Refining a minibinder against a bacterial DUF488 protein

The target was a bacterial protein containing a DUF488 domain, and the sequence used may represent only one domain of it.

Target sequence: MIEVCIKRVYDGVSENDGMRILVDKLWPRGLKKENVPCDLWAKAVTPTPDLRKMFHEDPENNWTSFAAAYREELKASADLKALAQQIKAENPQRVTLLYAFKNKIRNHAVVLQEELQKLLQDA

The starting design was a helical minibinder of 64 residues: QSEAERLALLYELFNIAFRAGRGEEFLARLKEAAKRDPFFAEQLPMMRFRLRRLKREEAKRRKQ

A model of the two together, with the target as the first chain:
Amino acid sequence: MIEVCIKRVYDGVSENDGMRILVDKLWPRGLKKENVPCDLWAKAVTPTPDLRKMFHEDPENNWTSFAAAYREELKASADLKALAQQIKAENPQRVTLLYAFKNKIRNHAVVLQEELQKLLQDA
Amino acid sequence: QSEAERLALLYELFNIAFRAGRGEEFLARLKEAAKRDPFFAEQLPMMRFRLRRLKREEAKRRKQ
Repeated sequence: MIEVCIKRVYDGVSENDGMRILVDKLWPRGLKKENVPCDLWAKAVTPTPDLRKMFHEDPENNWTSFAAAYREELKASADLKALAQQIKAENPQRVTLLYAFKNKIRNHAVVLQEELQKLLQDA
Repeated sequence: QSEAERLALLYELFNIAFRAGRGEEFLARLKEAAKRDPFFAEQLPMMRFRLRRLKREEAKRRKQ
């Protein structure tokens, strides 16, 4: 079974990370594209612009509503299903989703991790 | 054809080339295509990282 993990993109590369997937809409500040530490940049599964704006206006107070809305976007996402099939074709032991947001507990990658894990288990 | 479908196809073609021992050849052709198509230019750094990772993993398996 493929394990889905999350990690801040700035926290280094481990040999145990497996397939590394950047899941931010914007390129992380301070990283040059020639030195990118990821296998894939999956922009299409990131939150919509309006939802991202809502979250960042007040991340602490907007987390619960953001997470619920993003989960619904993901459940309806053909792009997430395509990503899951791409991951299954490589069949890594682990996928590590990379994000730049500073809060390691309340970020969009937590929600994406949960929904992607479900899709990888359903096959 | 959606961007996600284009990405999935690109990565599938890469995997086929890599398994055939032609990963470097694929990357060289992608580099040429990137000169004319921003889609491929955006993917080139990730494919370079991916090729290096897969080669390291393959080398570890061969030592066993």

The site centred on a target loop running from Lys33 to Trp41, where nonpolar side chains surround the acidic Asp39, and extended to a helix bearing Asp79, Gln86, Ala89 and Glu90. The binder faced this surface with its first and third helices. All structures and binding outcomes described here are computational estimates, and none has been measured. Each candidate was made from the best design so far, called the reference, and compared with it.

The first candidate combined I16E, M46F and K60R. In the binder, Ile16 had no steady target contact, Met46 lay against the target's Trp27, Val36 and Cys38 through Trp41, and Lys60 formed a salt bridge with its Glu15. Against the reference, the predicted advantage went to the candidate, and all three mutations were carried forward. Phe46 and Arg60 kept the same partners, Glu16 found none, and the binder's Pro45 and Phe49 gained contact with the target's Val36. A rigid ring may fit the loop better than flexible methionine, although M46F was not tested alone.

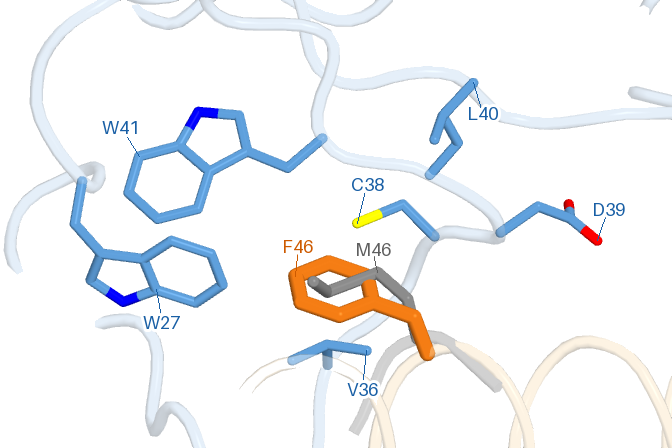
M46F is shown with the old side chain in gray, the new one in orange, and target residues including Trp27, Val36 and Trp41 in blue. The close-ups each come from a single predicted structure, whose polar contacts are dashed; the text counts only contacts that most of the models share.

F49N replaced a ring that rested against the target's Arg20 and Val36 through Asp39. The predicted outcome was a large loss of binding. Asn49 made only a hydrogen bond to the backbone of Val36, a residue that the binder's Pro45 and Phe46 no longer touched. In this particular design, the polar bond apparently did not repay the lost packing.

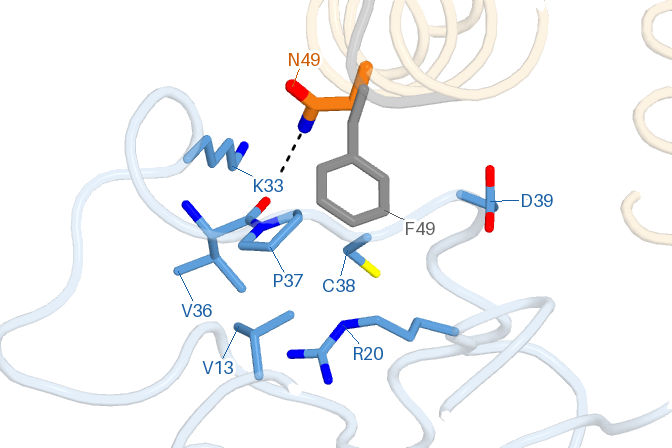
F49N is shown with the target's Arg20 and Val36 through Asp39.

A4S and R50T came together. Ala4 had no steady contact, whereas Arg50 formed salt bridges with the target's Asp39 and Glu90. The computed binding outlook was positive, and this candidate became the reference. Ser4 hydrogen-bonded to the target's Asp79, and Thr50 to Asp39. Small hydroxyl groups are good donors to carboxylates, which may explain the gain, but the two contributions could not be separated.

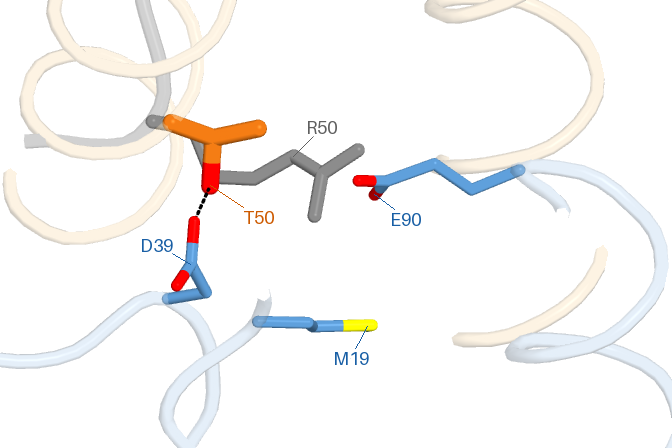
R50T is shown with the target's Met19, Asp39 and Glu90.

F46Y added a hydroxyl to the ring seated among the target's Trp27, Val36 and Cys38 through Trp41. In the model this seemed neutral for binding, and phenylalanine stayed. Tyr46 held the loop contacts but lost Trp27, suggesting that the position accepted either ring and gained nothing overall from the hydroxyl.

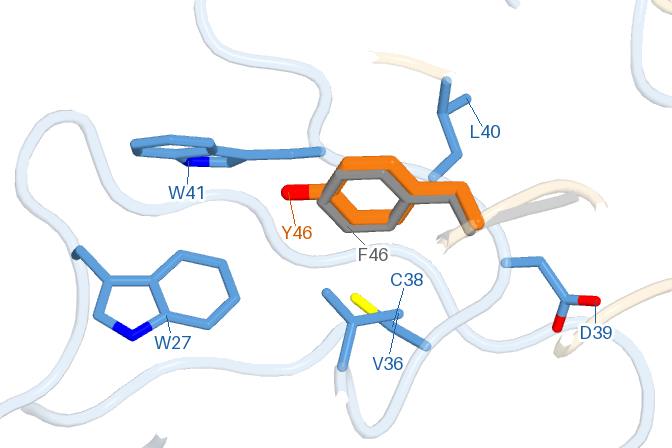
F46Y is shown with the target's Trp27, Val36 and Cys38 through Trp41.

F49L put a branched aliphatic side chain in place of the ring lying across the target's Arg20 and Val36 through Asp39. The predicted advantage went to the reference by a wide margin. The candidate could not be placed on the target with confidence, so its contacts were unknown. Hydrophobicity alone was apparently insufficient here.

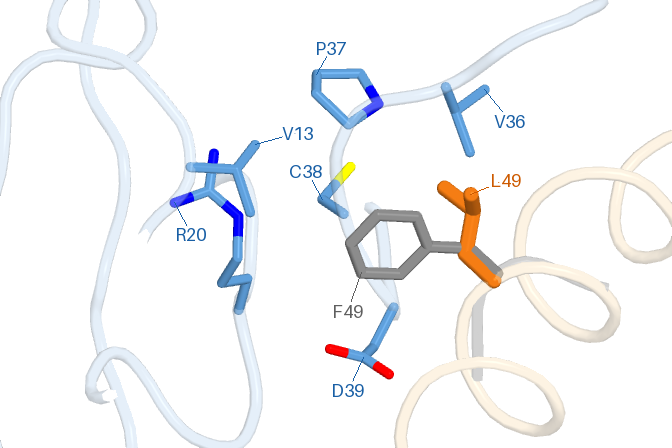
F49L, laid onto the earlier design's pose, is shown with the target's Arg20 and Val36 through Asp39.

The next candidate carried L7K and R56I. Leu7 touched the target's Leu40, and Arg56 grazed its Glu15. The computed outcome was no real change in binding, and neither mutation was kept. Lys7 donated a hydrogen bond to the backbone of the target's Trp41, while Ile56 leaned on Glu15, perhaps an even exchange of modest contacts.

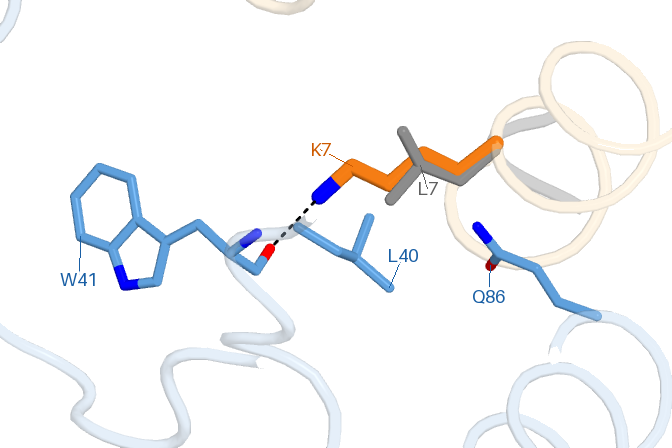
L7K is shown with the target's Leu40, Trp41 and Gln86.

Y11A and T50I altered two partners of the target's Asp39. Tyr11 hydrogen-bonded to its backbone while touching Leu40 and Gln86, and Thr50 also hydrogen-bonded to it. The predicted binding outlook was strongly negative, and no reliable bound arrangement emerged. Removing a ring and both hydroxyls was a plausible cause, though neither mutation could be blamed alone.

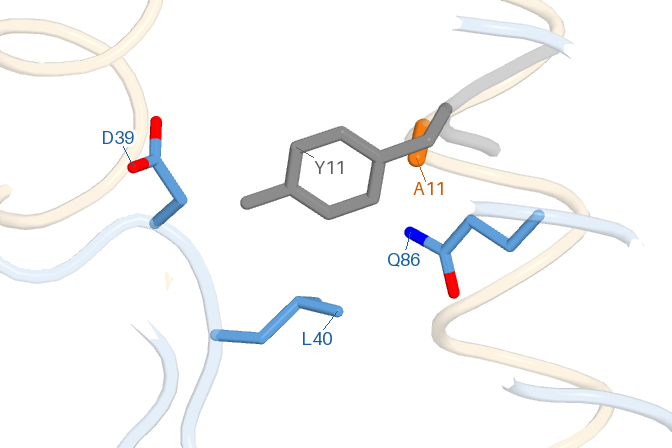
Y11A is shown with the target's Asp39, Leu40 and Gln86.

L7F enlarged the leucine that touched the target's Leu40. This seemed to hurt modelled binding, so leucine stayed. Phe7 made no lasting target contact, possibly because a rigid ring could not settle where a more flexible chain could.

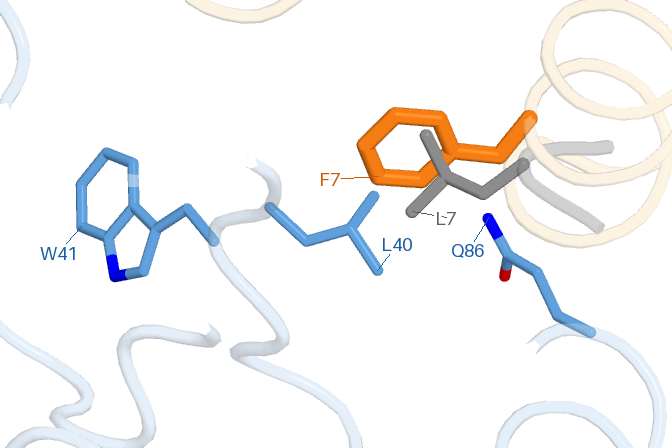
L7F is shown with the target's Leu40, Trp41 and Gln86.

A8V, F49L and E57D were introduced together. Ala8 touched the target's Gln86, Phe49 covered its Arg20 and central loop, and Glu57 sat near the like charge of its Glu90. The predicted comparison heavily favored the reference. No trustworthy placement was found, as with F49L alone, so that mutation may have been enough to explain the loss.

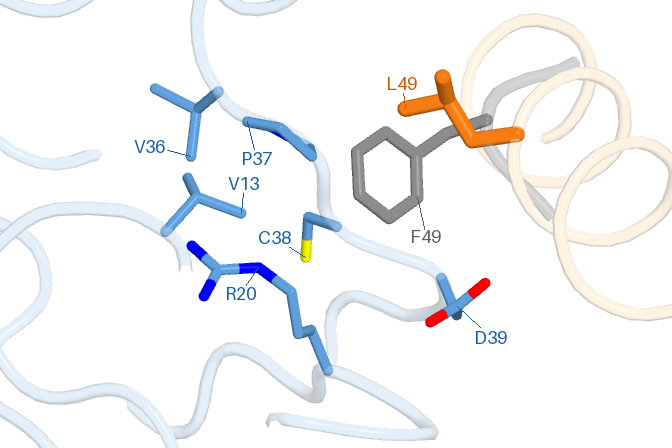
F49L is shown with the target's Val13, Arg20 and Val36 through Asp39.

R19V and T50K changed an arginine that brushed the target's Ala89 and the threonine bonded to its Asp39. The expected outcome was essentially unchanged binding, and the reference stood. Val19 had no steady partner, while Lys50 formed salt bridges with the target's Asp39 and Glu90. Charged groups must shed water to pair, which may be why the restored bridges brought no evident benefit.

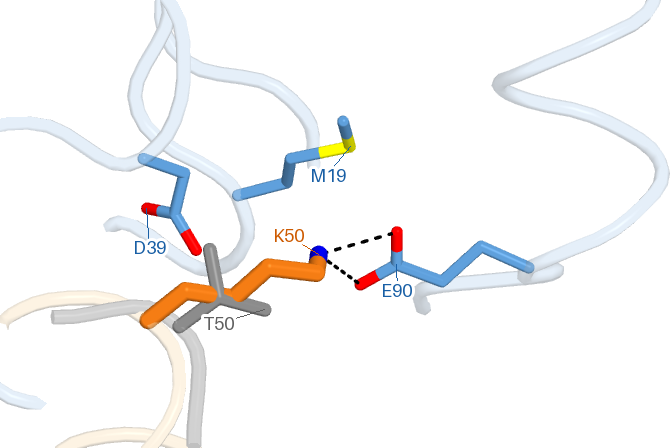
T50K is shown with the target's Met19, Asp39 and Glu90.

N15I replaced an asparagine that only skimmed the target's Ala89 and Glu90. The predicted binding outlook was favorable, and the candidate became the reference. Ile15 rested against Glu90, and the binder's Glu12 met Ala89. The binder's Tyr11 exchanged its hydrogen bond to the target's Asp39 backbone for one to Glu90, and also reached the target's Met19. The nonpolar side chain probably helped seat the first helix against the target helix.

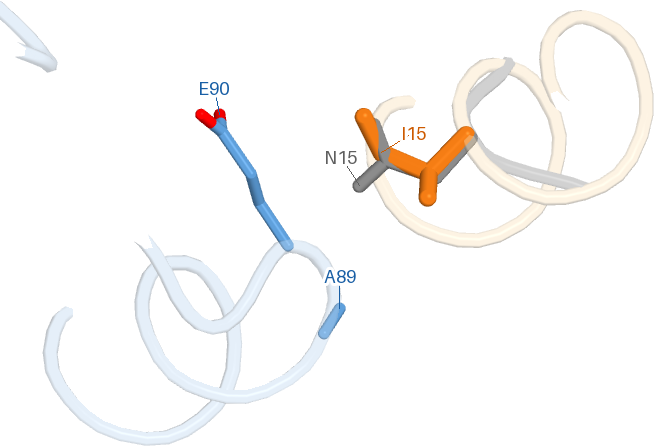
N15I is shown with the target's Ala89 and Glu90.

S4E, F49R and T50R followed. Ser4 and Thr50 hydrogen-bonded to the target's Asp79 and Asp39, respectively, and Phe49 lay over its Arg20 and central loop. The computed outcome was a loss of binding. Arg49 kept much of the loop contact and paired with Asp39, and Arg50 paired with the target's Glu90. However, Glu4 now sat near Asp79 and Arg49 near Arg20, so repulsion between like charges may have outweighed the new salt bridges.

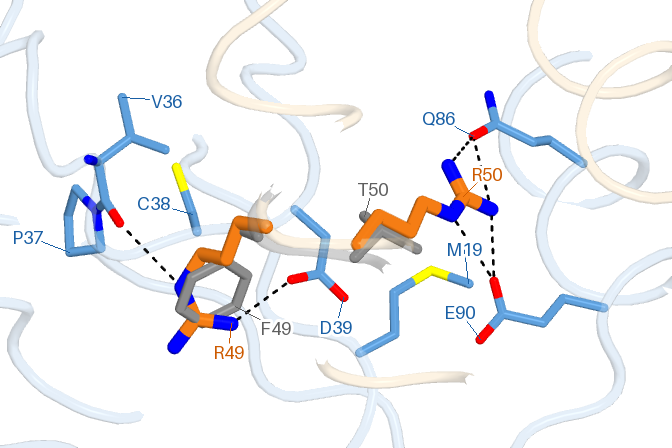
F49R and T50R are shown with the target's Val36 through Asp39, Gln86 and Glu90.

F49D and L54R placed charges where Phe49 covered the loop and Leu54 touched the target's Glu90. The pair seemed to hurt modelled binding severely. Asp49 formed a salt bridge with the target's Lys33 and a hydrogen bond to its Cys38 backbone, while Arg54 paired with Glu90. Lost ring packing and a carboxylate introduced near the target's acidic Asp39 were plausible costs, although neither mutation was isolated.

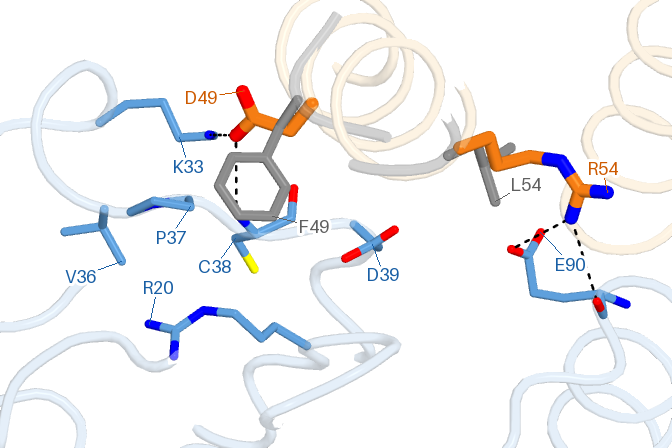
F49D and L54R are shown with the target's Lys33, Cys38, Asp39 and Glu90.

F49W enlarged the ring that spanned the target's Arg20 and Val36 through Asp39. Against the reference, predicted binding was a tie, and phenylalanine was retained. Trp49 kept Pro37 through Asp39 and reached the target's Val13, but gave up Arg20 and Val36. A different aromatic face seemed to cover the loop about equally well.

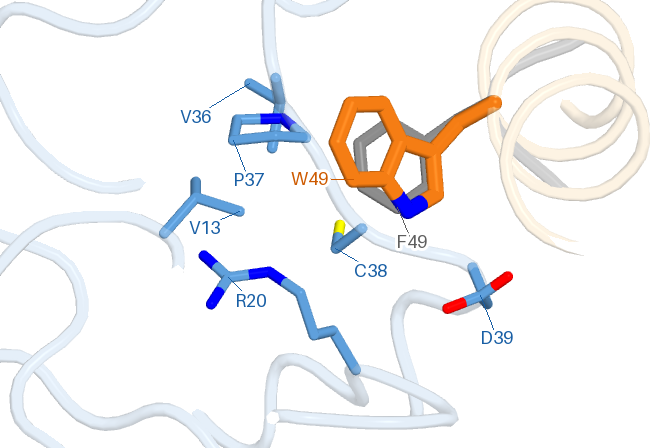
F49W is shown with the target's Val13, Arg20 and Val36 through Asp39.

A8S, T50N and L54Y changed residues that contacted the target's Gln86, Asp39 and Glu90, respectively. The predicted outcome was a large loss of binding. Ser8 scarcely reached Gln86, Asn50 hydrogen-bonded to the Asp39 backbone, and Tyr54 to Glu90. The binder's Tyr11 returned to its earlier backbone bond, and its Glu12 left the target's Ala89. Together the mutations may have undone the seating that came with N15I.

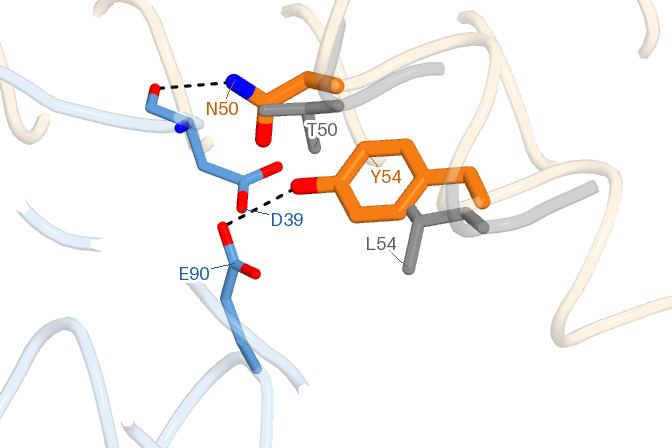
T50N and L54Y are shown with the target's Asp39 and Glu90.

L7R was then paired with F49N. Leu7 by now only grazed the target's Leu40 and Gln86, while Phe49 still covered its Arg20 and central loop. The computed binding outlook was neutral, and the reference stood. Arg7 remained marginal, and Asn49 made only a hydrogen bond to the backbone of the target's Cys38. These contacts did not explain why F49N, so costly earlier, was tolerated here; both the reference and position 7 differed.

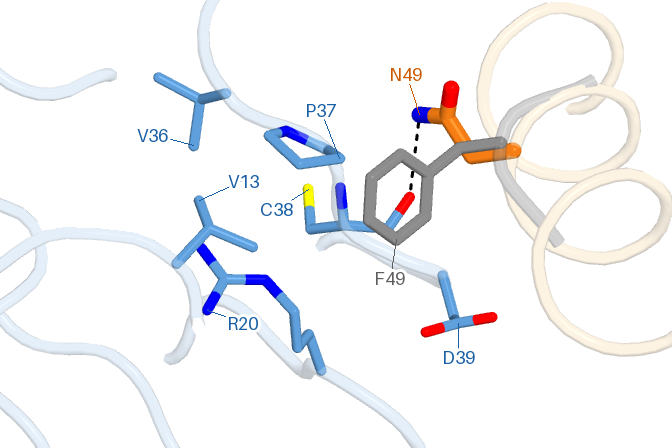
F49N is shown with the target's Val13, Arg20 and Val36 through Asp39.

Another candidate combined Y11M and E32R. Tyr11 touched the target's Met19 and Gln86 and hydrogen-bonded to its Glu90, whereas Glu32, in the binder's second helix, had no steady contact. The pair seemed to weaken predicted binding. Met11 retained only Gln86, and Arg32 found no partner, making the loss of tyrosine's ring and hydroxyl the likelier cause.

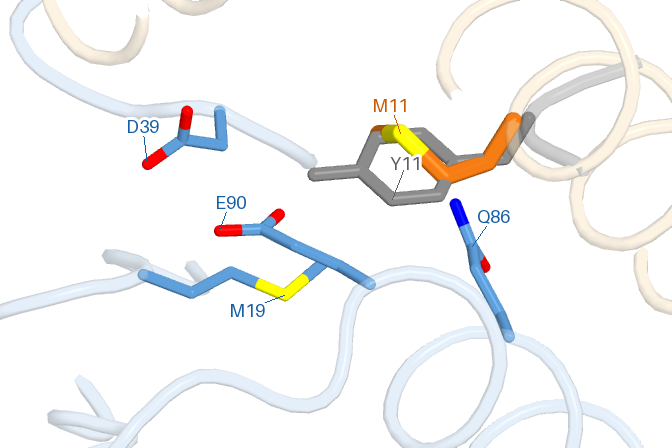
Y11M is shown with the target's Met19, Gln86 and Glu90.

Y11H exchanged the same tyrosine, with its contacts to the target's Met19, Gln86 and Glu90, for histidine. The predicted comparison with the reference was even, and tyrosine stayed. His11 preserved all these partners, including the hydrogen bond to Glu90, which suggested that either polar ring could serve.

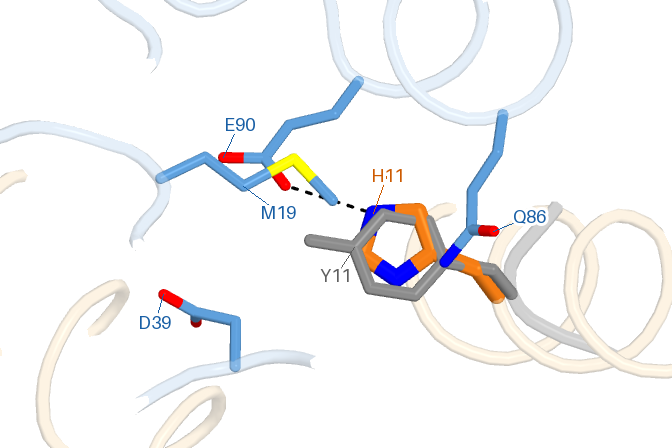
Y11H is shown with the target's Met19, Gln86 and Glu90.

R19D reversed the charge of a binder arginine that hydrogen-bonded to the backbone of the target's Glu90. The computed outcome was no real change in binding, and the mutation was not kept. Asp19 had no steady contact, while the binder's Ile15 gained one with the target's Ala89. The arginine's bond was probably dispensable.

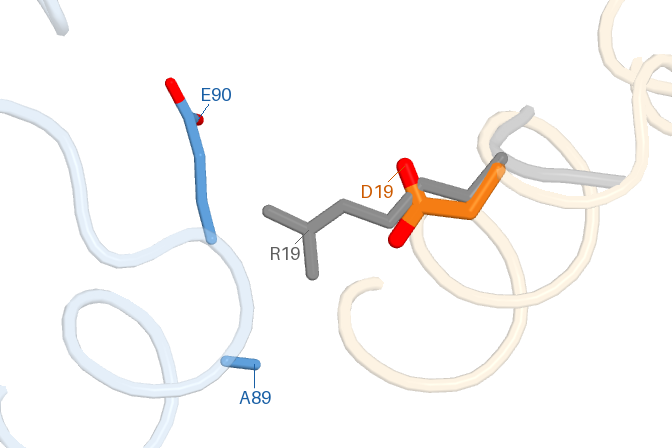
R19D is shown with the target's Ala89 and Glu90.

The best design overall was the reference established by N15I. It carried A4S, N15I, I16E, M46F, R50T and K60R, had a confidently modelled interface, and was predicted to bind far better than the starting design.

Final sequence: QSESERLALLYELFIEAFRAGRGEEFLARLKEAAKRDPFFAEQLPFMRFTLRRLKREEARRRKQ

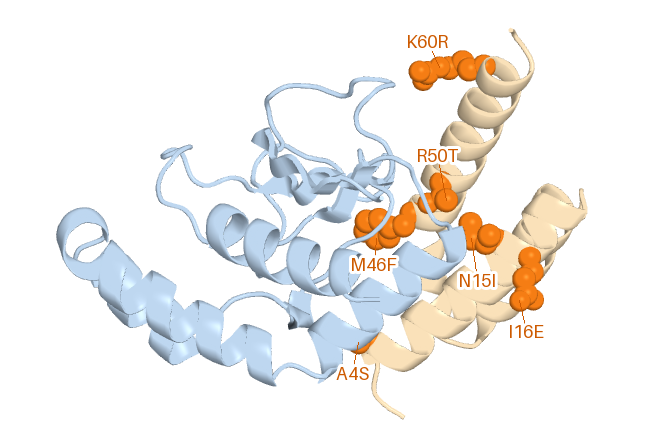
The final complex is shown with the target in pale blue, the binder in pale orange, and the side chains that differ from the start as orange spheres.

The predictions favored a binder that covered the target's central loop with aromatic rings from its third helix: phenylalanine or tyrosine at position 46, and phenylalanine or tryptophan at 49. Along the first helix they favored a hydrogen-bonding ring, tyrosine or histidine, at 11 and a nonpolar isoleucine at 15, both meeting the target's Glu90. Small hydroxyl side chains at 4 and 50, favored as a pair, suited the target's Asp79 and Asp39, while binder position 19 was permissive.

The predictions argued against phenylalanine at 7 and leucine at 49. With less certainty, because the mutations came in combinations, they also disfavored removing the ring at 11, placing a charge at 49 or setting an acid beside the target's Asp79. Asparagine at 49 was unreliable, tolerated in one setting and very costly in another. Added salt bridges did not in themselves signal better predicted binding, which more often went with preserving close packing on both the loop and the helix.